Designing an antibody Fv against the tRNA methylase SpoU

The binder covers a stretch of helix and loop on tRNA G18 (ribose-2'-O)-methylase SpoU from Pseudoteredinibacter. This surface is rich in arginine and lysine, flanked by prolines and a leucine-tyrosine pair.

Target sequence: MTSSDRQLEHHEHRAESTLGPGLSFLLHNIESPSNVGALFRCADALGCEHIYLSGSTAAPPNRKLRKASRSAELYVSYSKHNHFEDLLDTLKENRVLTLALELSVNSIALENFVLDKKYQSICLVPGSENHGLDEKLLNACEQAVYIPMRGHNSSMNIATACAIAAYRLQQG

Starting Fv: VH: EVQLQQSGAELVKPGASVKLSCTASGFSITDGYLHWVKQRPEKGLEWIGRIVPQKGEIKYDPKFQDKATITADTSSNTAYLQLSSLTSEDTAVYYCAGDDEDGDDYWGQGTTLTVSS VL: DIQMTQSPASLSASVGETVTITCRASGNVNNYVAWYQQKQGKSPQLLVYNADILEDGVPSRFSGSGSGTQYSLKINSLQPEDFGSYYCQHEDSESVTFGGGTKLEIK

Predicted structure:
């Protein structure tokens, strides 16, 4: 049988629902609208539930954000928040684990993370590009994970880090 | 070719209403935002409002809240601007402007509206 | 609502000169400022977005700058095709605001 391959269009192979916990993001004081747009694109692709835009993080409409998102922000639920404290209280009330993505004293490697059964979903909280995670916010998050890195560069683009973490977390 | 094509010039009487159209080719209006902008002769640009056709979300400048109605028909890939209770102050060129999924900016050619008794 | 105060309202310059147009926002706009060019009888065209990023196809003699409430468009070495009107613009989730415009005329 002669076999040739062809690229499938998205509508020909769209995954159904995710099997893992629901996932959302809290983007606090993210500096680059391109990183926000890339994360919207990742969130749409992975079926993430919501993006919380906090502080100075760019929100749609924004041209730089839109160039990176490729319209994904039109399909992903999001909300703007001036401050994160009330949001964190609401997430706790709804049994959403606030999970910092940051290398810290109390963080564990992402591959060792196991979601406690009392939680319904996860809100992943990355640090800003140049300043990491606000210390007040880090200490308010319920748990922290990091992605082990073996290269010379000690940092990873936040949208890339979030995409890796999101995919891993959805696998259960 | 990506473009926004607007309806032709209109000459209307005071007190009437008019509905202007803006049809996208080369992209879907559900890919982004679509705006309406007013420019009176030898005047600057005034934002009227915008629609996000994918969501059905519409925002207006308060100055135009009671003057303008923005709609879209995704099946014909067309946005509309309806202007009511026309006066001579409504005489202007009206532009639609939008973006595609790559965020590239496009403007229609403009529609001249003349309100004359 | 954010207001954009653009100056000067008109500007005369010769081919080869460098000019600067400024735009002041009534509050911090976080670099979410765009610049448009409109030639006589034509639709506006985007030149710069997010304060300092050139739209594809825009000549490098154009540049944007600024932060907070103060923003500028600079045109180095003016060419005959650069004469026309220029507008700054801010956009957020609620509204879009244009500056009053600057008419750039040949001296």
């Amino acid at each position: 049988m002669t076999s040739s391959d062809r690229q499938l269009e998205h509508h020909e192979h769209r995954a159904e629902s995710t099997l893992g916990p629901g996932l959302s993001f809290l983007l606090h004081n993210i500096e680059s609208p391109s990183n926000v747009g890339a994360l919207f694109r990742c969130a749409d692709a992975l079926g993430c539930e919501h993006i919380y835009l906090s502080g100075s993080t760019a929100a749609p409409p924004n041209r730089k954000l839109r160039k990176a998102s490729r319209s994904a922000e039109l399909y992903v639920s999001y909300s703007k928040h001036n401050h994160f404290e009330d949001l964190l209280d609401t997430l706790k009330e709804n049994r959403v684990l606030t999970l910092a993505l940051e290398l810290s004293v109390n963080s564990i490697a992402l591959e060792n993370f196991v979601l406690d059964k009392k939680y319904q979903s996860i809100c992943l909280v990355p640090g800003s590009e140049n300043h990491g995670l606000d210390e007040k916010l880090l200490n308010a998050c319920e748990q922290a994970v990091y992605i082990p890195m073996r290269g010379h560069n000690s940092s990873m683009n936040i949208a890339t880090a979030c995409a890796i973490a999101a995919y891993r977390l959805q696998q259960g | 070719e990506v473009q926004l094509q607007q309806s032709g010039a209109e000459l209307v009487k005071p007190g009437a209403s008019v509905k202007l159209s803006c049809t996208a080719s080369g992209f879907s209006i559900t890919d982004g935002y679509l705006h309406w902008v007013k420019q009176r002769p030898e005047k600057g640009l005034e934002w009227i409002g915008r629609i996000v056709p994918q969501k059905g979300e519409i925002k207006y400048d308060p100055k135009f809240q009671d003057k303008a109605t923005i709609t879209a028909d995704t099946s014909s890939n067309t946005a509309y601007l309806q202007l009511s209770s026309l006066t001579s102050e409504d005489t202007a060129v009206y532009y639609c402007a939008g973006d595609d999924e790559d965020g590239d900016d496009y403007w229609g050619q403009g529609t001249t509206l003349t309100v004359s008794s | 609502d954010i207001q954009m105060t653009q100056s000067p309202a008109s500007l005369s310059a010769s081919v080869g000169e460098t000019v600067t147009i400024t735009c002041r926002a009534s509050g911090n706009v976080n670099n979410y400022v765009a610049w448009y060019q409109q030639k006589q009888g034509k639709s506006p065209q985007l030149l710069v977005y997010n304060a300092d990023i050139l739209e594809d196809g825009v000549p490098s003699r154009f540049s944007g700058s600024g932060s907070g409430t103060q923003y500028s468009l600079k045109i180095n070495s003016l060419q005959p095709e650069d004469f026309g009107s220029y507008y700054c613009q801010h956009e957020d989730s609620e509204s879009v605001t244009f500056g009053g415009g600057t008419k750039l005329e040949i001296k």

All structures and binding outcomes here are computed, not measured. Binder residues are marked heavy or light and numbered sequentially along each chain; unmarked residues belong to the target. Each design is built from and compared with the reference, the best design so far.

1. Problem: Heavy G103 hydrogen-bonds to K67 through its backbone, light Y32 rests against A58 and N62, and light Q89 grazes R63. Would heavy G103L with light Y32P and Q89R be a predicted gain or loss for binding? Solution: A large loss, with no reliable pose. Crowding, a constrained loop or an arginine near R63 could each contribute. The reference stands.

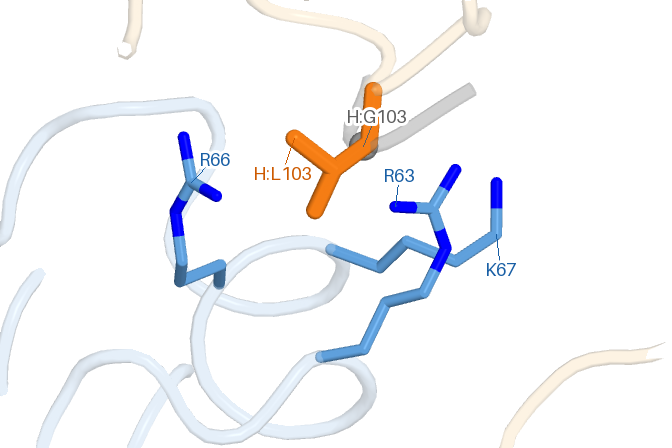
Heavy G103L near R63, R66 and K67, with the old side chain gray, the new one orange and target residues blue. Only one of the repeated predictions is pictured each time, with dashes for its possible hydrogen bonds; the text counts only contacts that most of the models share.

2. Problem: Heavy G103 bonds to K67, and light I53 lies against K64. Would heavy G103N with light I53M help or hurt the modelled interaction? Solution: Hurt. The methionine still meets K64, the asparagine keeps the backbone bond and adds a hydrogen bond to R66, and light E91 pairs with R63. However, heavy D100 loses its backbone bond to R66 and light L46 leaves R63. The new contacts may displace more useful ones, and neither substitution is kept.

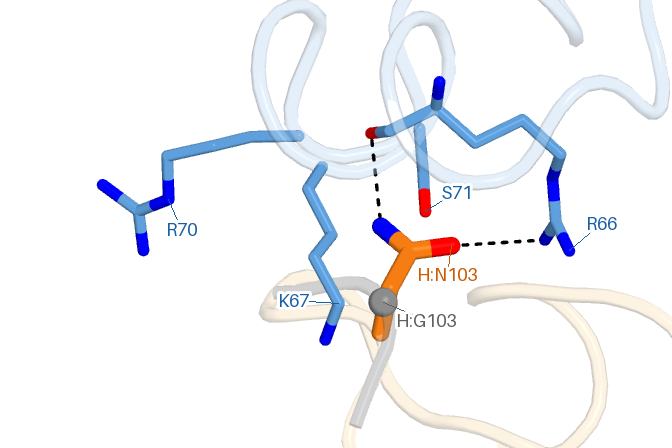
Heavy G103N beside R66, K67, R70 and S71.

3. Problem: Heavy E101 forms a salt bridge with R70, and light N50 touches K64. Is heavy E101G with light N50E predicted to harm binding? Solution: Yes, severely, and the design is dropped. No dependable pose emerges to explain why, although an acid near lysine looks reasonable on charge alone.

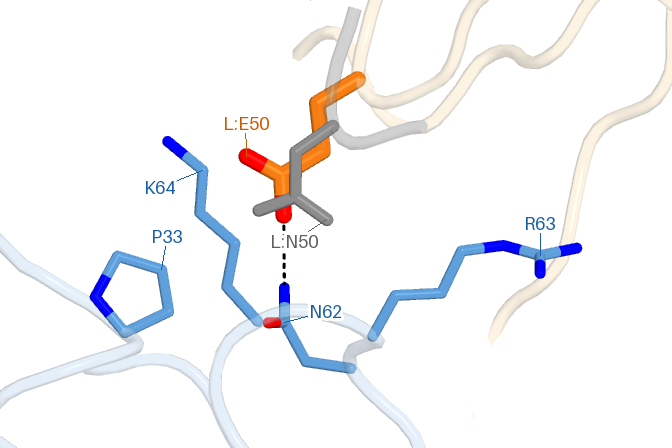
Light N50E with P33, N62, R63 and K64.

4. Problem: Heavy Y33 nestles against P61, R66 and L74, while the backbone of heavy D100 bonds to R66. Is the heavy Y33V and D100Y variant worth pursuing for binding? Solution: No, it is predicted to bind far worse, and its placement is uncertain. Valine probably cannot span the surface the ring covers, though either substitution could be responsible.

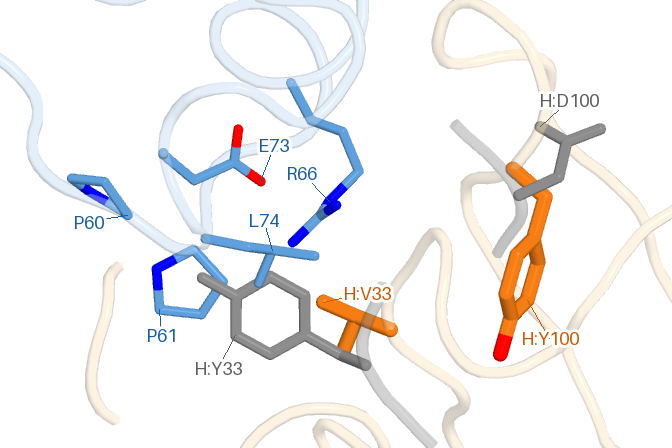
Heavy Y33V and D100Y with P61, R66 and L74.

5. Problem: Heavy K55 contacts L74, light Y49 lies along R63, K64 and K67, and light S93 brushes P60 and P61. Would heavy K55F with light Y49R and S93A be a computed gain or loss? Solution: A large loss, without a trustworthy pose. Repulsion between the new arginine and its basic neighbours is one plausible cause. The reference is unchanged.

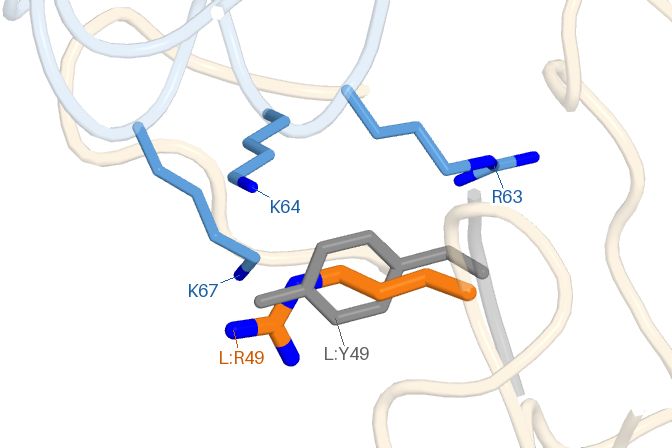
Light Y49R, laid onto the reference pose, near R63, K64 and K67.

6. Problem: Heavy Y33 meets P61, R66 and L74, light N50 meets K64, and light D92 just reaches P61. Would heavy Y33F with light N50S and D92S help or hurt predicted binding? Solution: Hurt, greatly, leaving no convincing pose and nothing to carry forward. Keeping a ring at heavy 33 is not enough in this combination, but the missing hydroxyl cannot be singled out.

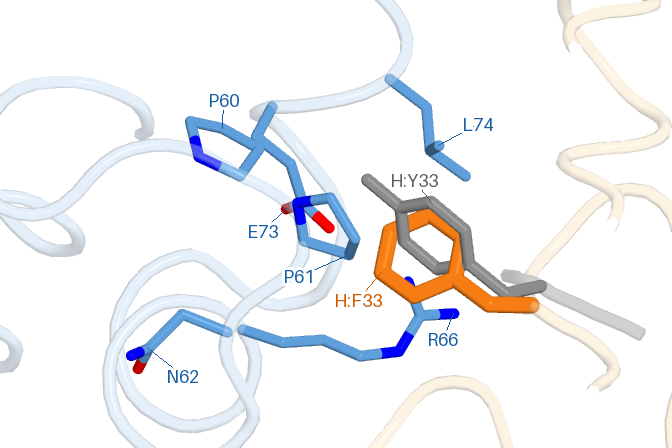
Heavy Y33F with P61, R66, E73 and L74.

7. Problem: Heavy Q54 rests on L74 and Y75, and heavy D105 forms a salt bridge with R63. Is heavy Q54R with D105E predicted to be harmful? Solution: No, likely beneficial, and this becomes the reference. Both positions keep their contacts. Hydrogen bonds appear from heavy Y33 to E73 and from light Q89 to R63, while light Y49 leaves K64. The longer side chains may let the interface settle more comfortably.

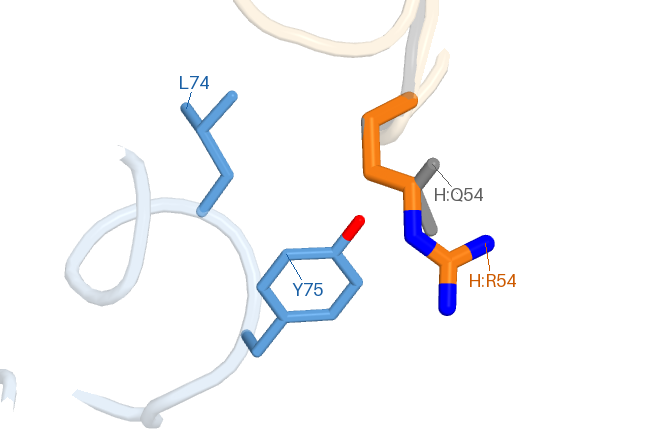
Heavy Q54R beside L74 and Y75.

8. Problem: Heavy K55 touches L74, and heavy E101 and D102 both form salt bridges with R70. Is the heavy K55R, E101K and D102A variant worth pursuing? Solution: Yes, it is predicted to bind better and becomes the reference. The arginine hydrogen-bonds to the backbone of E73 and V76, the lysine lies against R70, and the alanine makes little contact. Light E55 regains a salt bridge to K67, while heavy Y33 loses its bond to E73. The R70 salt bridges appear dispensable here, perhaps because exposed ion pairs are worth little in water.

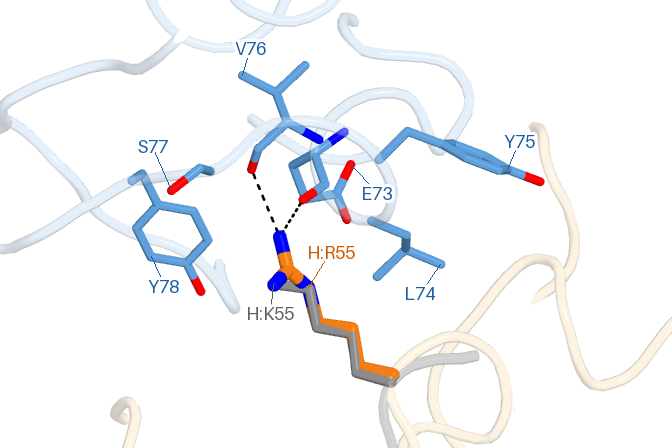
Heavy K55R near E73, L74, Y75 and V76.

9. Problem: Light Y49 lies along R63 and K67, light I53 meets K64, and light S93 skims P60 and P61. Would light Y49K, I53T and S93K be a predicted gain or loss? Solution: A large loss, so none is kept. The threonine still meets K64, but light K49 brings positive charge close to K67, which loses its bonds to heavy G103 and light E55. New bonds from light D56 to K67 and light N50 to the K64 backbone apparently cannot compensate. As in design 5, repulsion is a plausible cause.

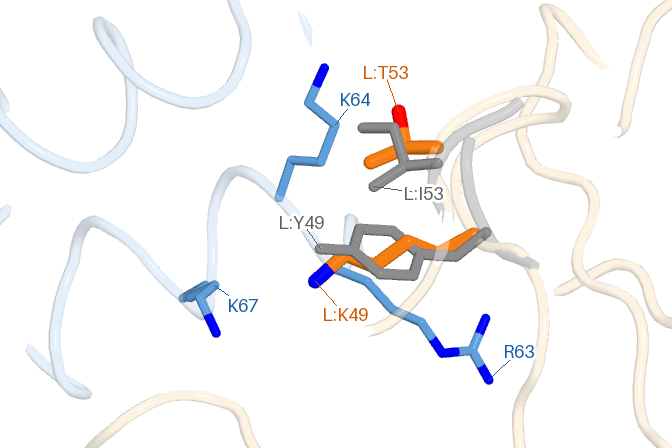
Light Y49K and I53T beside R63, K64 and K67.

10. Problem: The backbone of heavy D31 bonds to R66 and S71, heavy R55 bonds to the backbone of E73 and V76, and light I53 touches K64. Would heavy D31R and R55E with light I53L help or hurt modelled binding? Solution: Hurt, badly, with no reliable pose. The charge reversals may put a positive group near R66 and remove a donor for the target's backbone. The reference stays.

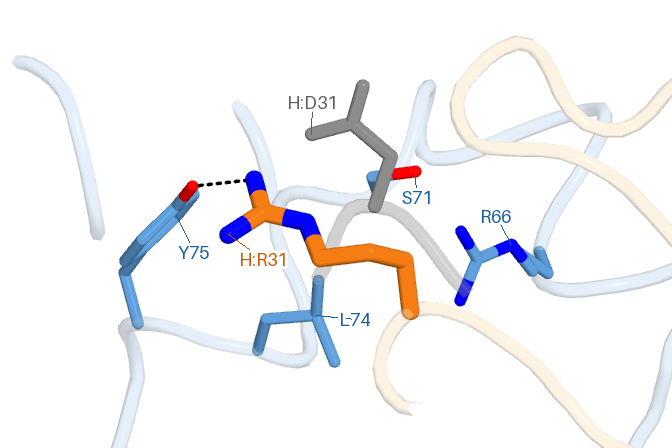
Heavy D31R with R66, S71, L74 and Y75.

11. Problem: Heavy D31 bonds to R66 and S71, heavy K101 rests on R70, and heavy G103 bonds to K67. Is heavy D31M, K101W and G103E predicted to harm binding? Solution: Yes, severely, and it is set aside. Added bulk might disturb the backbone bonds, but without a credible pose that is only a guess.

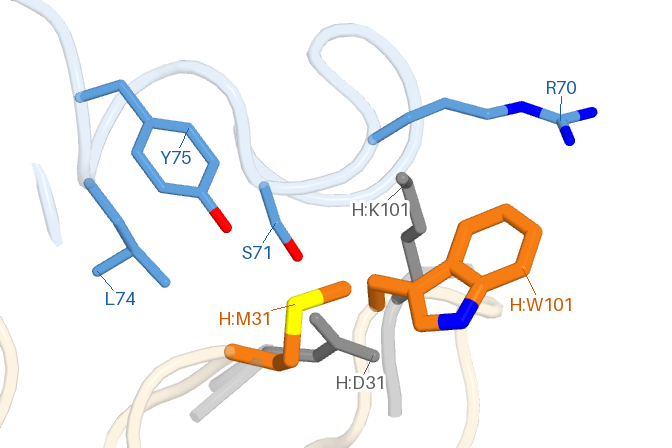
Heavy D31M and K101W near R70, S71, L74 and Y75.

12. Problem: Heavy A102 grazes K67 and R70, heavy G103 bonds to K67, and light E55 pairs with K67. Is heavy A102D and G103N with light E55A worth pursuing? Solution: No, it is predicted to bind worse. The aspartate restores a salt bridge to R70 and the asparagine presses against R66 and K67, but the alanine makes no lasting contact. Among other shifts, heavy D100 loses its bond to R66, as in design 2. Both that and the missing K67 salt bridge may matter.

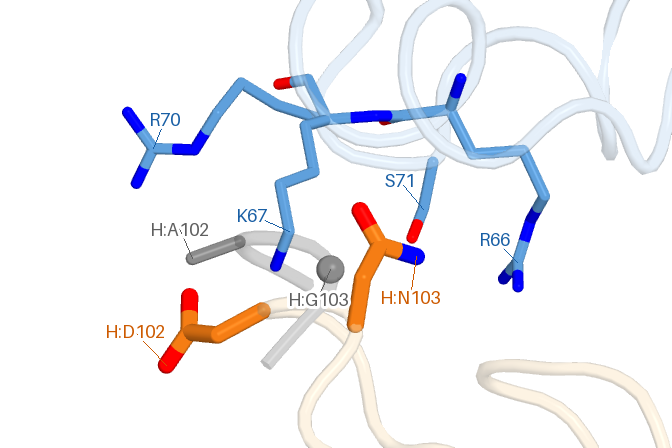
Heavy G103N and A102D beside R66, K67 and R70.

13. Problem: Heavy R55 bonds to the backbone of E73 and V76, heavy A102 brushes K67 and R70, and heavy G103 bonds to K67. Would heavy R55V, A102D and G103Q be a computed gain or loss? Solution: A large loss, so the reference holds. The valine hardly reaches L74, the aspartate pairs with R70, and the glutamine bonds to R66 and S71. Heavy D31 and D100 both lose their backbone bonds to R66, suggesting that a side chain at heavy 103 competes with them.

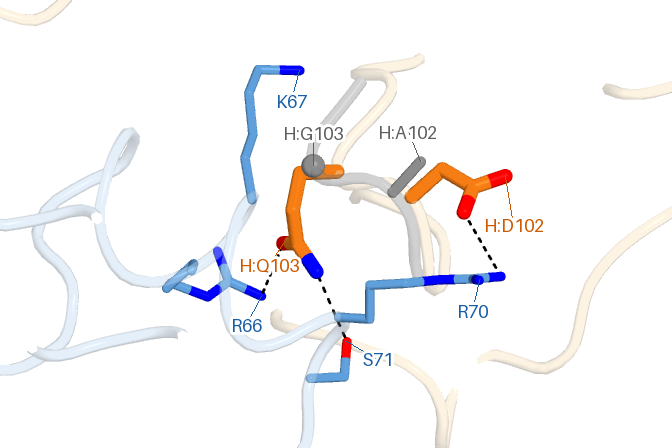
Heavy G103Q and A102D with R66, K67, R70 and S71.

14. Problem: Light Y32 now leans on A58. Would light Y32A help or hurt the predicted interaction? Solution: Help, and it becomes the reference. The alanine has no steady contact, but light N50 gains a hydrogen bond to the K64 backbone and heavy R55 meets L74. Removing the ring may let its neighbours seat better. Design 1 also removed it, but used proline and included other substitutions.

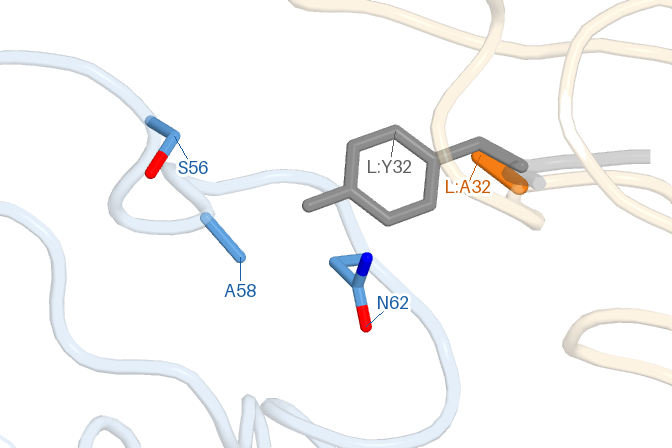
Light Y32A near S56, A58 and N62.

15. Problem: Heavy R54 rests on L74 and Y75, light E91 touches P61, and light S93 skims P60 and P61. Is heavy R54Y with light E91M and S93A predicted to be harmful? Solution: No, likely beneficial, and all are kept. The tyrosine covers L74 and Y75, the methionine lies against both P61 and R63, and the alanine stays peripheral. Heavy K101 gains a hydrogen bond to Y75, while heavy R55 leaves L74. Better nonpolar packing is a plausible reason, though no substitution is isolated.

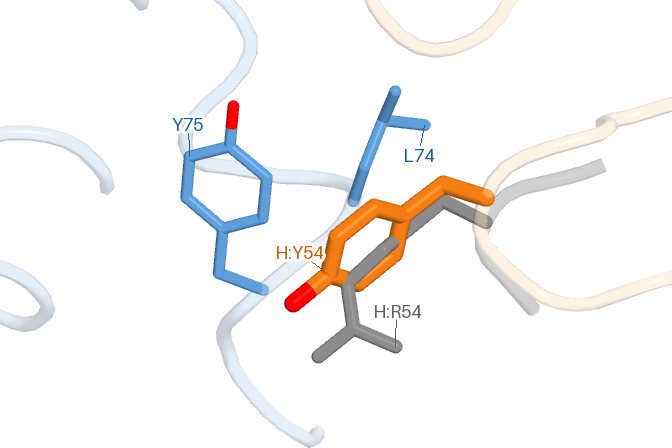
Heavy R54Y beside L74 and Y75.

Design 15 is the best overall, with a confidently modelled interface and far better predicted binding than the start. It carries heavy Q54Y, K55R, E101K, D102A and D105E, and light Y32A, E91M and S93A.

Final Fv: VH: EVQLQQSGAELVKPGASVKLSCTASGFSITDGYLHWVKQRPEKGLEWIGRIVPYRGEIKYDPKFQDKATITADTSSNTAYLQLSSLTSEDTAVYYCAGDDKAGDEYWGQGTTLTVSS VL: DIQMTQSPASLSASVGETVTITCRASGNVNNAVAWYQQKQGKSPQLLVYNADILEDGVPSRFSGSGSGTQYSLKINSLQPEDFGSYYCQHMDAESVTFGGGTKLEIK

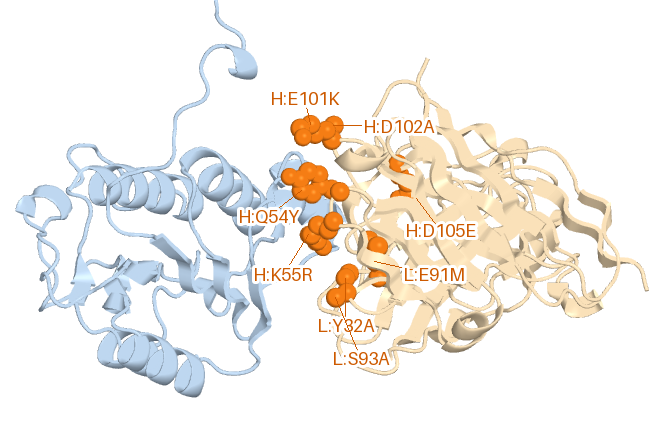
The final complex, with the target pale blue, the binder pale orange and side chains that differ from the start as orange spheres.

The predictions favor acids facing the basic core of the site: heavy E105 at R63, heavy D99 at R66, and heavy D104 and light E55 at K67. R70 does not appear to need one. They also favor preserving the backbone bonds of heavy D31, D100 and G103. Every design that replaces this glycine fares worse, though always alongside other substitutions.

Around that core, the favored side chains are tyrosine at heavy 33 and 54 against L74, tyrosine at light 49 along R63 and K67, methionine at light 91 over P61, and asparagine at light 50 by N62 and K64. The best-isolated preference is alanine over tyrosine at light 32. The predictions argue against positive charge at light 49, bulk at heavy 103, and new contacts that come at the expense of the backbone bonds to R66.